# Designing a minibinder against a Paenibacillus NlpC family hydrolase

The starting design was an 86-residue helical minibinder resting against a cell wall-associated NlpC family hydrolase from Paenibacillus. All structures and binding outcomes here were computed, not measured.

Target sequence: MNQVLGTPYLWGGTTKAGFDCSGFILYVLKKFNVDDLPRTSQSQAKVGTPVAKENLRSGDLVFFNTFGNGISHAGIYLGDDQFAHSSSSKGVSISKLSERYYKDRYVTARRVVDKESYLSMVN

Starting binder: ESDLERIERLIREGRLREARQFAIRVIKSVAERERDPRVLRRFIAEYRAFFKRGLRRANAAGNELLVEFYGEKGLLLLIVEEALNQ

Co-folded model of the target and the binder:
């Protein structure tokens, strides 16, 4: 299972051949009919509505400052302290927000999936 | 009681937070441990059908909390499915 989630990291990637962090988000959410997101994690951190960490739900975007100079990493929250992302070390994987590395670097979250996006599943 | 039957029971009993937590644990557990792609595909298909039916019913009933519940779990299954399609 972990190998299935290990689609490789590729700088600038937006396809199954490889993803960077924001490219993974674009790919997944486009399939859920959210296809107007900007390309970079810095820009993605400015769209939708802000979400307090205690109000996170599955589908919310979570953003991190991994280099110390602003937003530099992003993922999709899955619920239960977990998020999916493409990391440079592991490719596509699932990590915990409470893990010290991500807890210490957490910046903000954004909600971009709405009722219409959910309902697209049944159309 | 199967996992889907437990989810249905928790929803019927109005225990949505518990149903959400259990559904996440089940889906994550299968995604992490199951190694047979045929079993994974059947699991995903079964759970997608369940969540789609629930979403349709919740929307027809105007139940916004259940629309959110089923939509979030549908998104989770999509993420797991995309990880399988390498």

The binder's fourth helix made most of the contacts. Its Leu75, Leu76, Leu78 and Ile79 lay across a hydrophobic patch including target Val28, Phe32, Ile76 and Leu78, flanked by salt bridges to target Lys16, Arg57 and Lys115. The third helix met the target's C-terminal helix, and the second reached target Gly79 and Gln82.

Each step mutated the best binder so far, called the parent.

Step 1. The fourth-helix mutations p.Glu64Asp and p.Glu82Ile came with p.Lys28Met in the second helix. Glu64 had paired with target Lys115, Glu82 with target Lys16 and Tyr27, and Lys28 with target Gln82. Predicted binding was improved, making this the parent. Asp64 kept the salt bridge, Met28 reached target Ile94, and Ile82 met target Phe19, Tyr27 and Val28. Added hydrophobic contact may have helped, though no mutation was isolated.

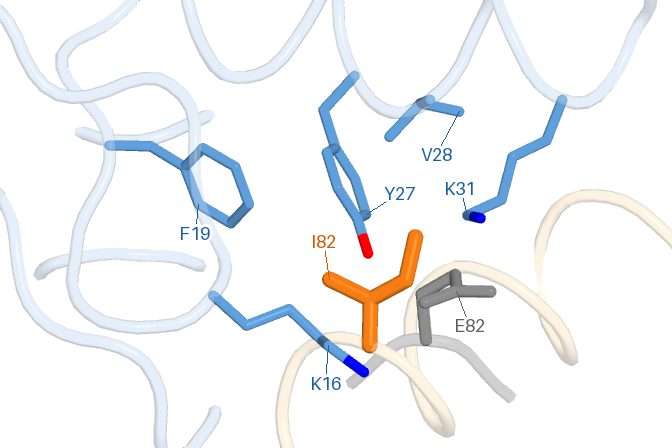
p.Glu82Ile near target Lys16, Phe19, Tyr27 and Val28, with the old side chain gray, the new orange and target residues blue. Here and below, any dashes link polar atoms that lie close in one sampled model; some don't hold up in repeat predictions, and the text doesn't count them.

Step 2. p.Glu32Val changed a second-helix residue grazing target Gln3, while p.Leu76Lys replaced a leucine resting on target Leu78. The pair underperformed in silico. Val32 remained peripheral, and Lys76 met target Ser58 and hydrogen-bonded to the target Leu78 backbone, perhaps a poor trade for hydrophobic contact.

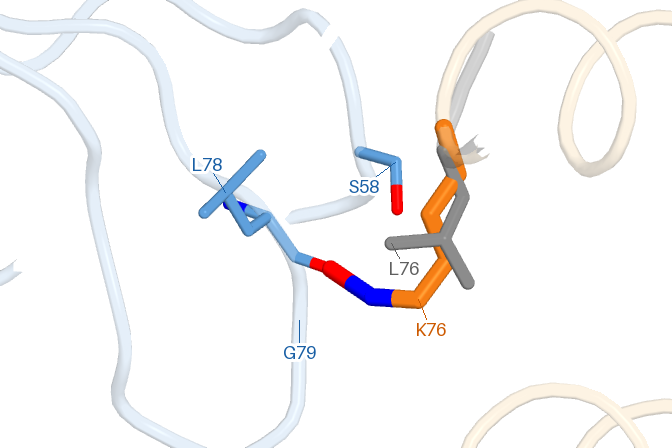
p.Leu76Lys beside target Ser58 and Leu78, with the old binder overlaid on the new pose.

Step 3. p.Met28Leu altered only the residue touching target Ile94. It outperformed the parent by a wide margin in silico and replaced it. Leu28 settled against target Leu78 and Gln82, and binder Leu75 gained target Val113. The compact, branched side chain probably fitted these strands better.

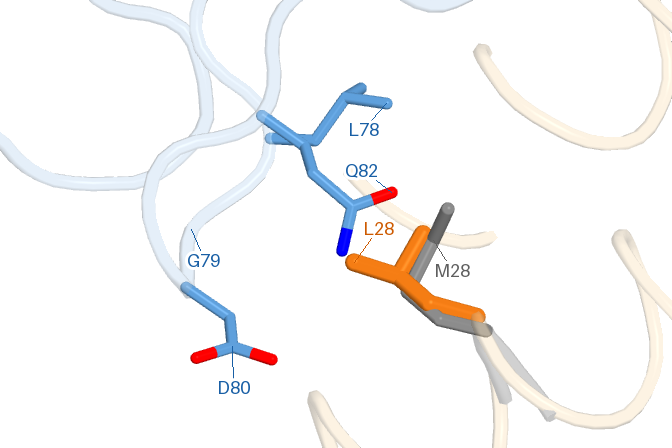
p.Met28Leu near target Leu78 and Gln82, with the old binder overlaid on the new pose.

Step 4. p.Glu72Met removed a fourth-helix carboxylate that lay against target Arg57 and hydrogen-bonded to the target Ser58 backbone. Predicted binding was sharply reduced. Methionine kept both neighbours and added target Tyr118, but lost the hydrogen bond. This polar, positively charged loop seemed to prefer an acid.

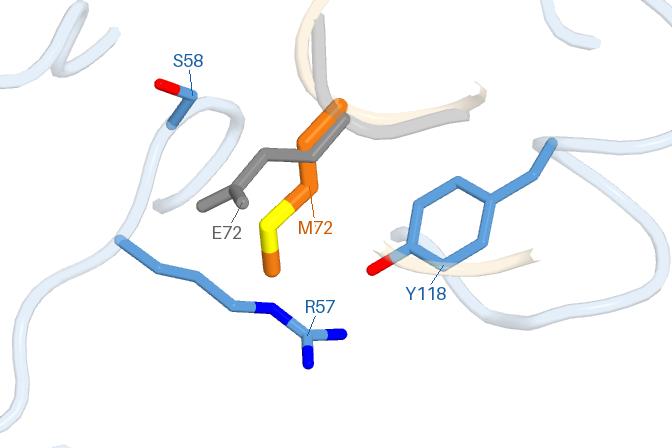
p.Glu72Met with target Arg57, Ser58 and Tyr118.

Step 5. Near the fourth helix's end, p.Ala83Ile enlarged a residue that only brushed target Leu5, Thr7 and Val92. It was predicted to be harmless but offered no gain, so the parent stayed. Ile83 touched target Leu5 and formed backbone hydrogen bonds with target Val4 and Leu5, suggesting spare room.

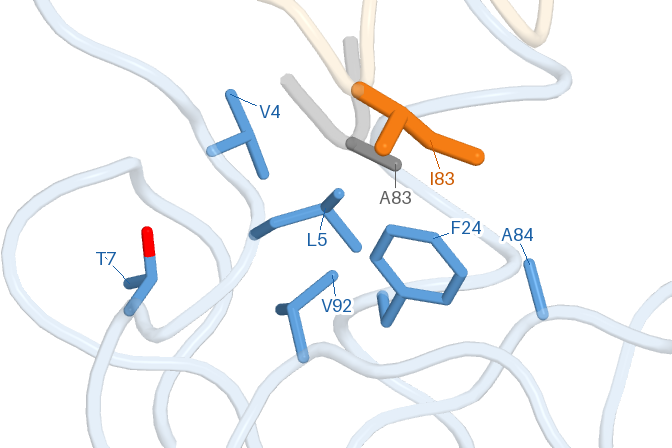
p.Ala83Ile among target Val4, Leu5, Thr7 and Val92.

Step 6. p.Leu75Pro replaced a central leucine contacting target Phe32, Gly59 and Val113. The mutation was predicted to be very harmful, and the variant could not be placed reliably on the target. Proline lacks a backbone amide hydrogen, so it probably disrupted the helix besides removing a hydrophobic anchor.

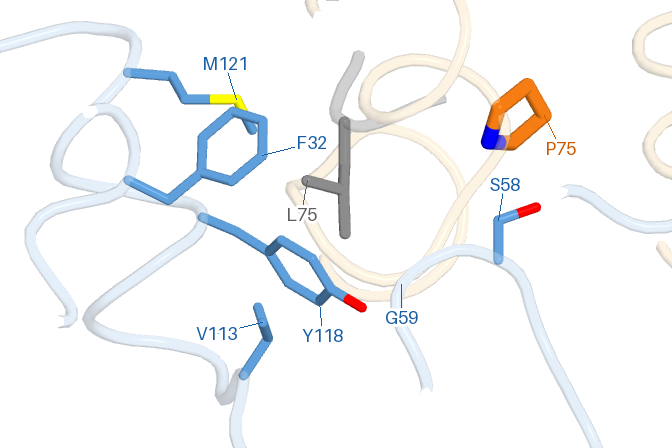
p.Leu75Pro laid onto the earlier pose, near target Phe32, Gly59 and Val113.

Step 7. p.Leu76Gln was combined with p.Ala83Ile, changing the contact with target Leu78 and the alanine near target Leu5. This variant underperformed badly in silico. Gln76 behaved like the earlier lysine, meeting target Ser58 and the target Leu78 backbone, while Ile83 reached target Leu5, Leu78 and Ala84. Since Ile83 alone was neutral, losing Leu76 was the likelier cause.

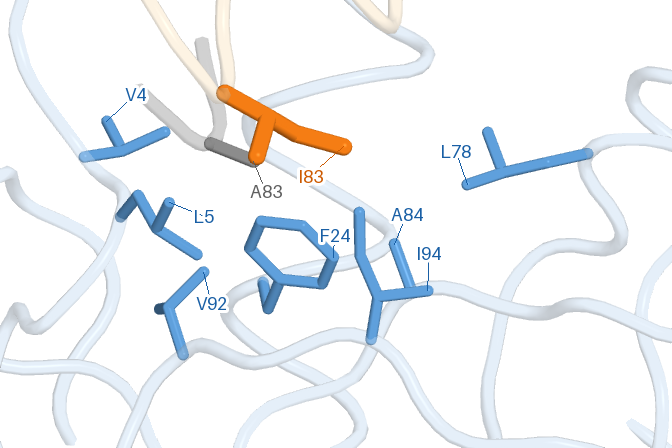
p.Ala83Ile with target Leu5, Leu78 and Ala84.

Step 8. p.Pro37Lys, p.Val67Ile and p.Glu72Met changed a third-helix residue off the interface, a valine skimming target Lys115 and Tyr118, and the acid beside target Arg57. Predicted binding was greatly reduced. Lys37 made no lasting contact, Ile67 leaned on target Lys115, and Met72 retained only target Ser58. Judging by step 4, Met72 could explain the drop.

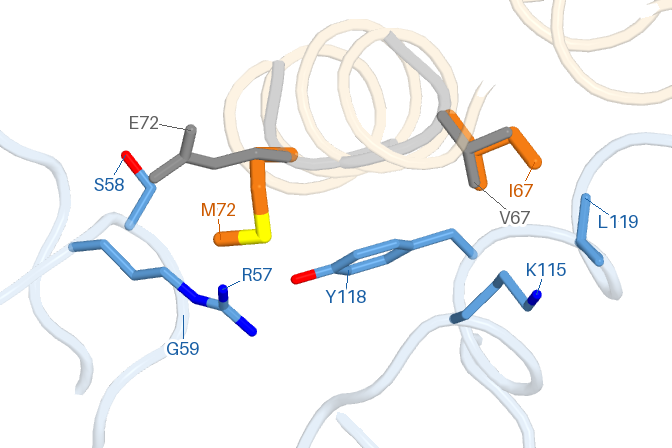
p.Glu72Met and p.Val67Ile near target Arg57, Ser58 and Lys115.

Step 9. p.Glu32Asp shortened an acid touching target Met1. Predicted binding was essentially unchanged, and the parent was kept. Asp32 only grazed target Gln3, so the original contact probably mattered little.

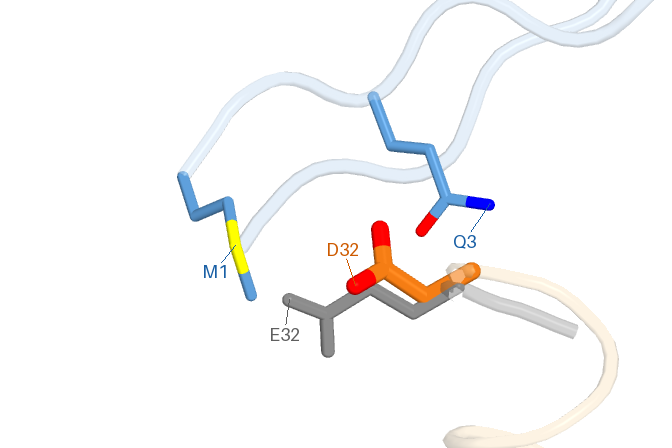
p.Glu32Asp near target Met1 and Gln3.

Step 10. p.Leu28Tyr and p.Ala83Met enlarged the leucine against target Leu78 and Gln82 and the alanine near target Val92. Together they were predicted to be harmful. Tyr28 hydrogen-bonded to target Gln82 but left target Leu78, and both new residues reached target Ile94. The binder moved, possibly to accommodate the bulk, and its Glu72 lost target Arg57.

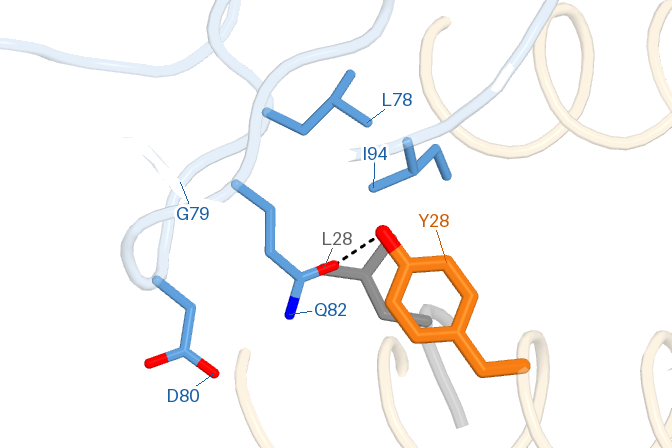
p.Leu28Tyr with target Leu78, Gln82 and Ile94.

Step 11. p.Glu32Ala, p.Asn59Gln and p.Ala83Glu altered residues beside target Met1, Leu119 and Thr7, respectively. The trio fell far short of the parent in silico. Ala32 made little contact, Gln59 kept target Leu119, and Glu83 hydrogen-bonded to target Gly6 and Thr7. However, the binder shifted and its Leu28 left target Leu78 and Gln82, which may have outweighed the new bonds.

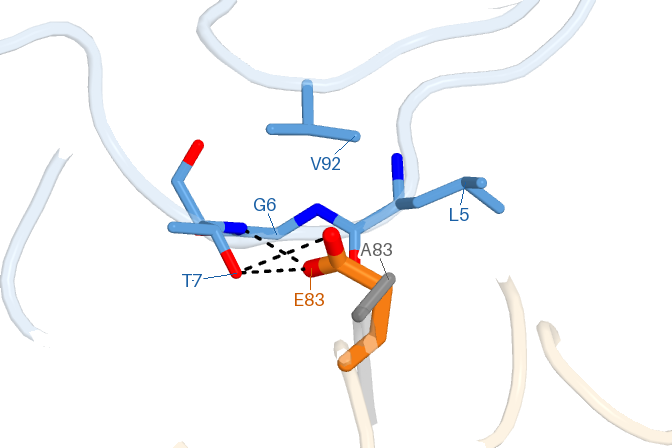
p.Ala83Glu near target Gly6 and Thr7, with the old binder overlaid on the new pose.

Step 12. p.Arg35Tyr, p.Leu55Ile and p.Leu84Tyr changed a free loop residue, a third-helix leucine against target Leu119, Met121 and Val122, and a leucine brushing target Leu5. Predicted binding was reduced. Tyr35 stayed clear and Tyr84 met target Leu5 and Ile94, but Ile55 held only target Val122. Branching nearer the backbone may have limited its reach.

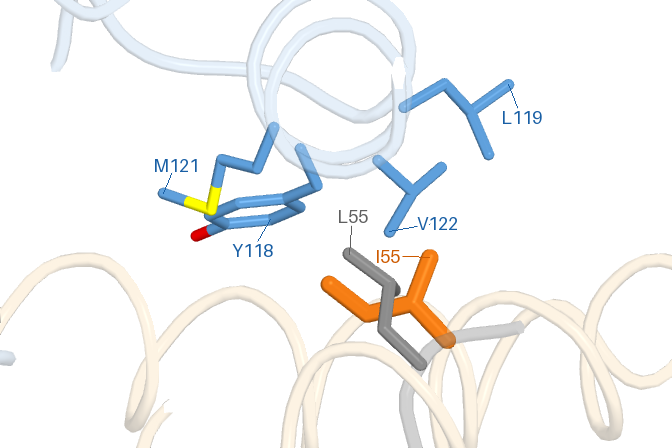
p.Leu55Ile facing target Leu119, Met121 and Val122.

Step 13. p.Gly71Ser added a side chain close to target Tyr118 and Met121, and p.Leu76Phe enlarged the residue on target Leu78. The combination was predicted to be severely harmful, and no dependable binding arrangement emerged. Either mutation might have crowded the interface.

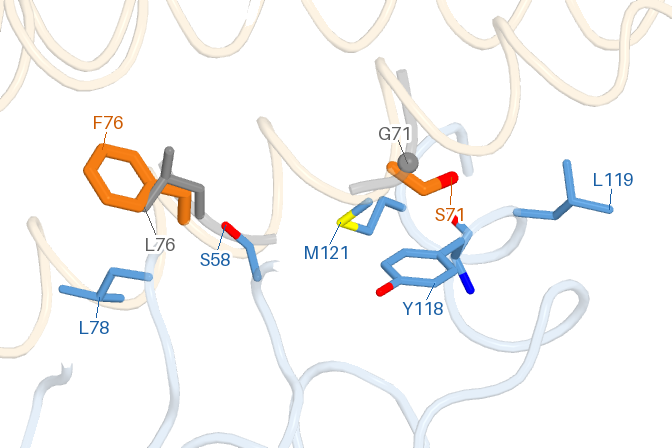
p.Gly71Ser and p.Leu76Phe near target Leu78, Tyr118 and Met121.

Step 14. p.Arg25Met replaced a second-helix residue grazing target Asp80, while p.Arg35Asp and p.Gln86Met changed loop residues without steady contacts. The variant underperformed in silico. Of the new residues, only Met86 even brushed the target, at Lys16. Binder Leu28 and Glu72 lost contacts, but nothing local explained why.

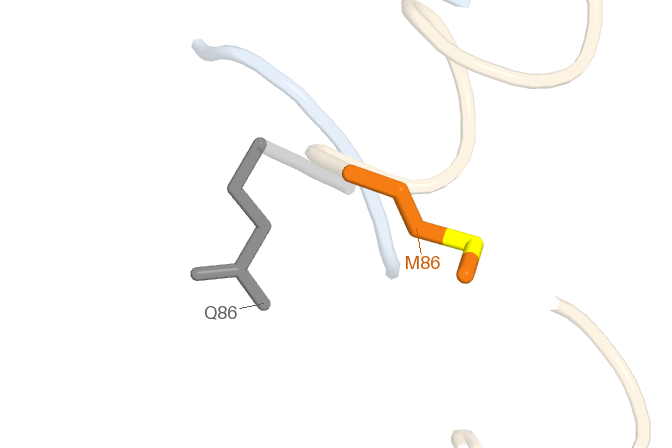
p.Gln86Met, with the old binder overlaid on the new pose and no target residue close enough to draw.

Step 15. p.Leu55Tyr and p.Arg56Glu changed third-helix neighbours that both touched target Val122, the leucine also reaching target Leu119 and Met121. Predicted binding was heavily reduced. Tyr55 traded target Met121 for Tyr118, Glu56 lost contact, and the binder repositioned. Ring bulk or charge reversal near the target's C-terminus could have been responsible.

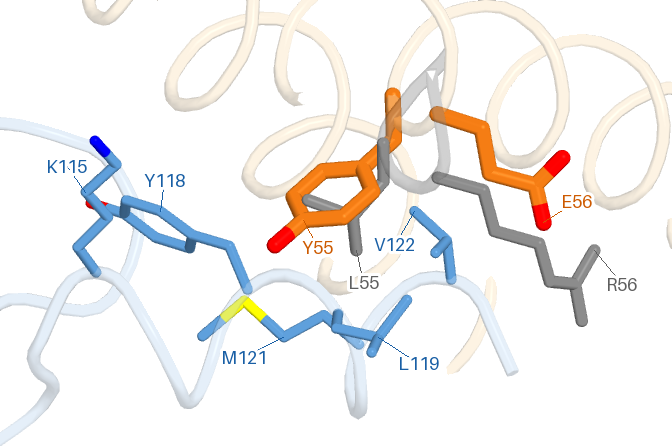
p.Leu55Tyr and p.Arg56Glu beside target Tyr118, Leu119, Met121 and Val122.

Step 16. p.Arg35Val, p.Glu68Tyr and p.Gly74Ala replaced the free loop arginine, a salt-bridge partner of target Arg57, and a fourth-helix glycine near target Met121. Predicted binding was about level, so the parent stood. Val35 stayed clear and Ala74 skimmed target Phe32 and Met121. Tyr68 spread over target Arg57, Asp114, Lys115 and Tyr118, perhaps offsetting the lost salt bridge.

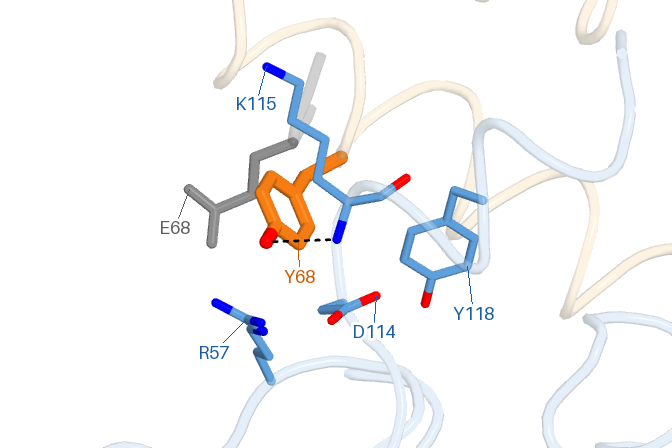
p.Glu68Tyr among target Arg57, Asp114, Lys115 and Tyr118.

Step 17. p.Leu28Ile reshaped the residue against target Leu78 and Gln82, and p.Ile82Ala trimmed the one against target Tyr27 and Val28. The pair was predicted to be harmful. Ile28 kept its partners, whereas Ala82 hardly reached its own, hinting that position 82 needed a longer side chain.

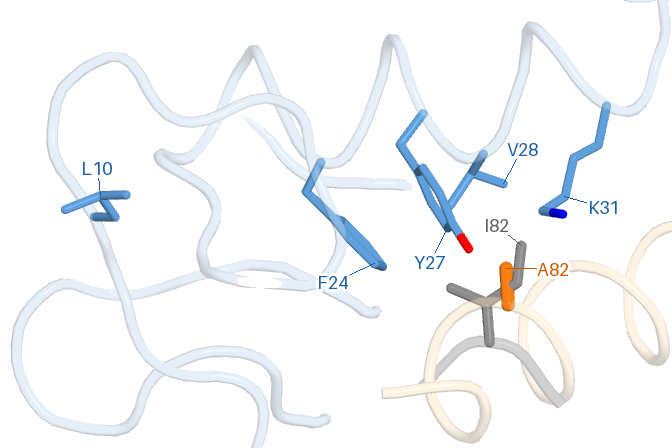
p.Ile82Ala near target Tyr27 and Val28.

Step 18. p.Gly74Val added bulk near target Met121, and p.Ile82Glu restored the original acid where isoleucine had touched target Tyr27 and Val28. This variant outperformed the parent in silico and was kept. Val74 contacted target Phe32 and Met121, plausibly filling a gap. Glu82 retained both neighbours and formed a salt bridge with target Lys31. Either mutation, or both, could have helped.

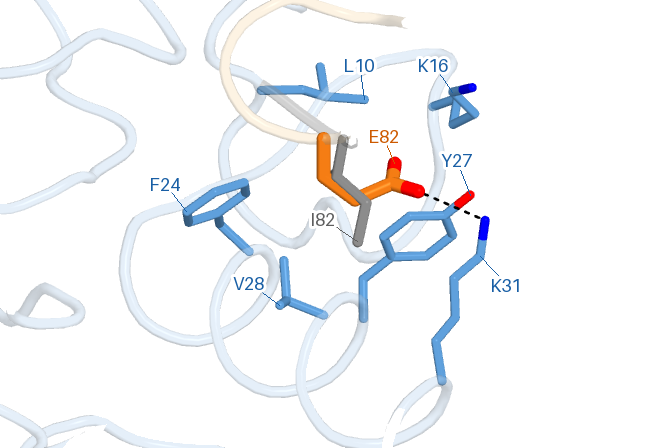
p.Ile82Glu with target Tyr27, Val28 and Lys31.

That variant was the best overall, with a confidently modelled interface and predicted binding far better than the starting design's. It carried p.Lys28Leu, p.Glu64Asp and p.Gly74Val.

Final binder: ESDLERIERLIREGRLREARQFAIRVILSVAERERDPRVLRRFIAEYRAFFKRGLRRANAAGNDLLVEFYGEKVLLLLIVEEALNQ

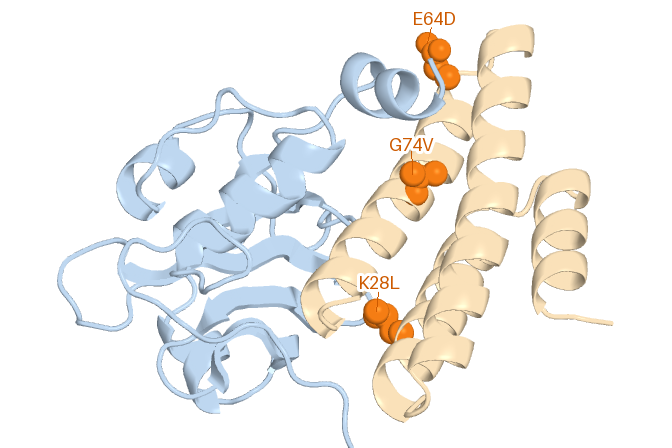
The final complex, with the target pale blue, the binder pale orange and side chains differing from the start as orange spheres.

For this target, the predictions favored an aliphatic core on the binder's fourth helix: Val74, Leu75 and Leu78 against target Phe32, and Leu76 and Ile79 against target Leu78. Binder Leu28, the clearest single gain, extended that core, while Leu55 covered the target's C-terminal helix. Around the rim they favored acids, especially binder Glu72 beside target Arg57, with Asp64 near target Lys115 and Glu82 near target Lys31. Binder positions 32, 68 and 83 tolerated some substitutions without gain.

The predictions argued against proline at binder position 75 and methionine at 72. Less certainly, since these mutations came in combinations, they disfavored polar residues at 76, aromatic rings at 28, 55 or 76, and alanine at 82. Extra contacts seldom helped when existing anchors were displaced.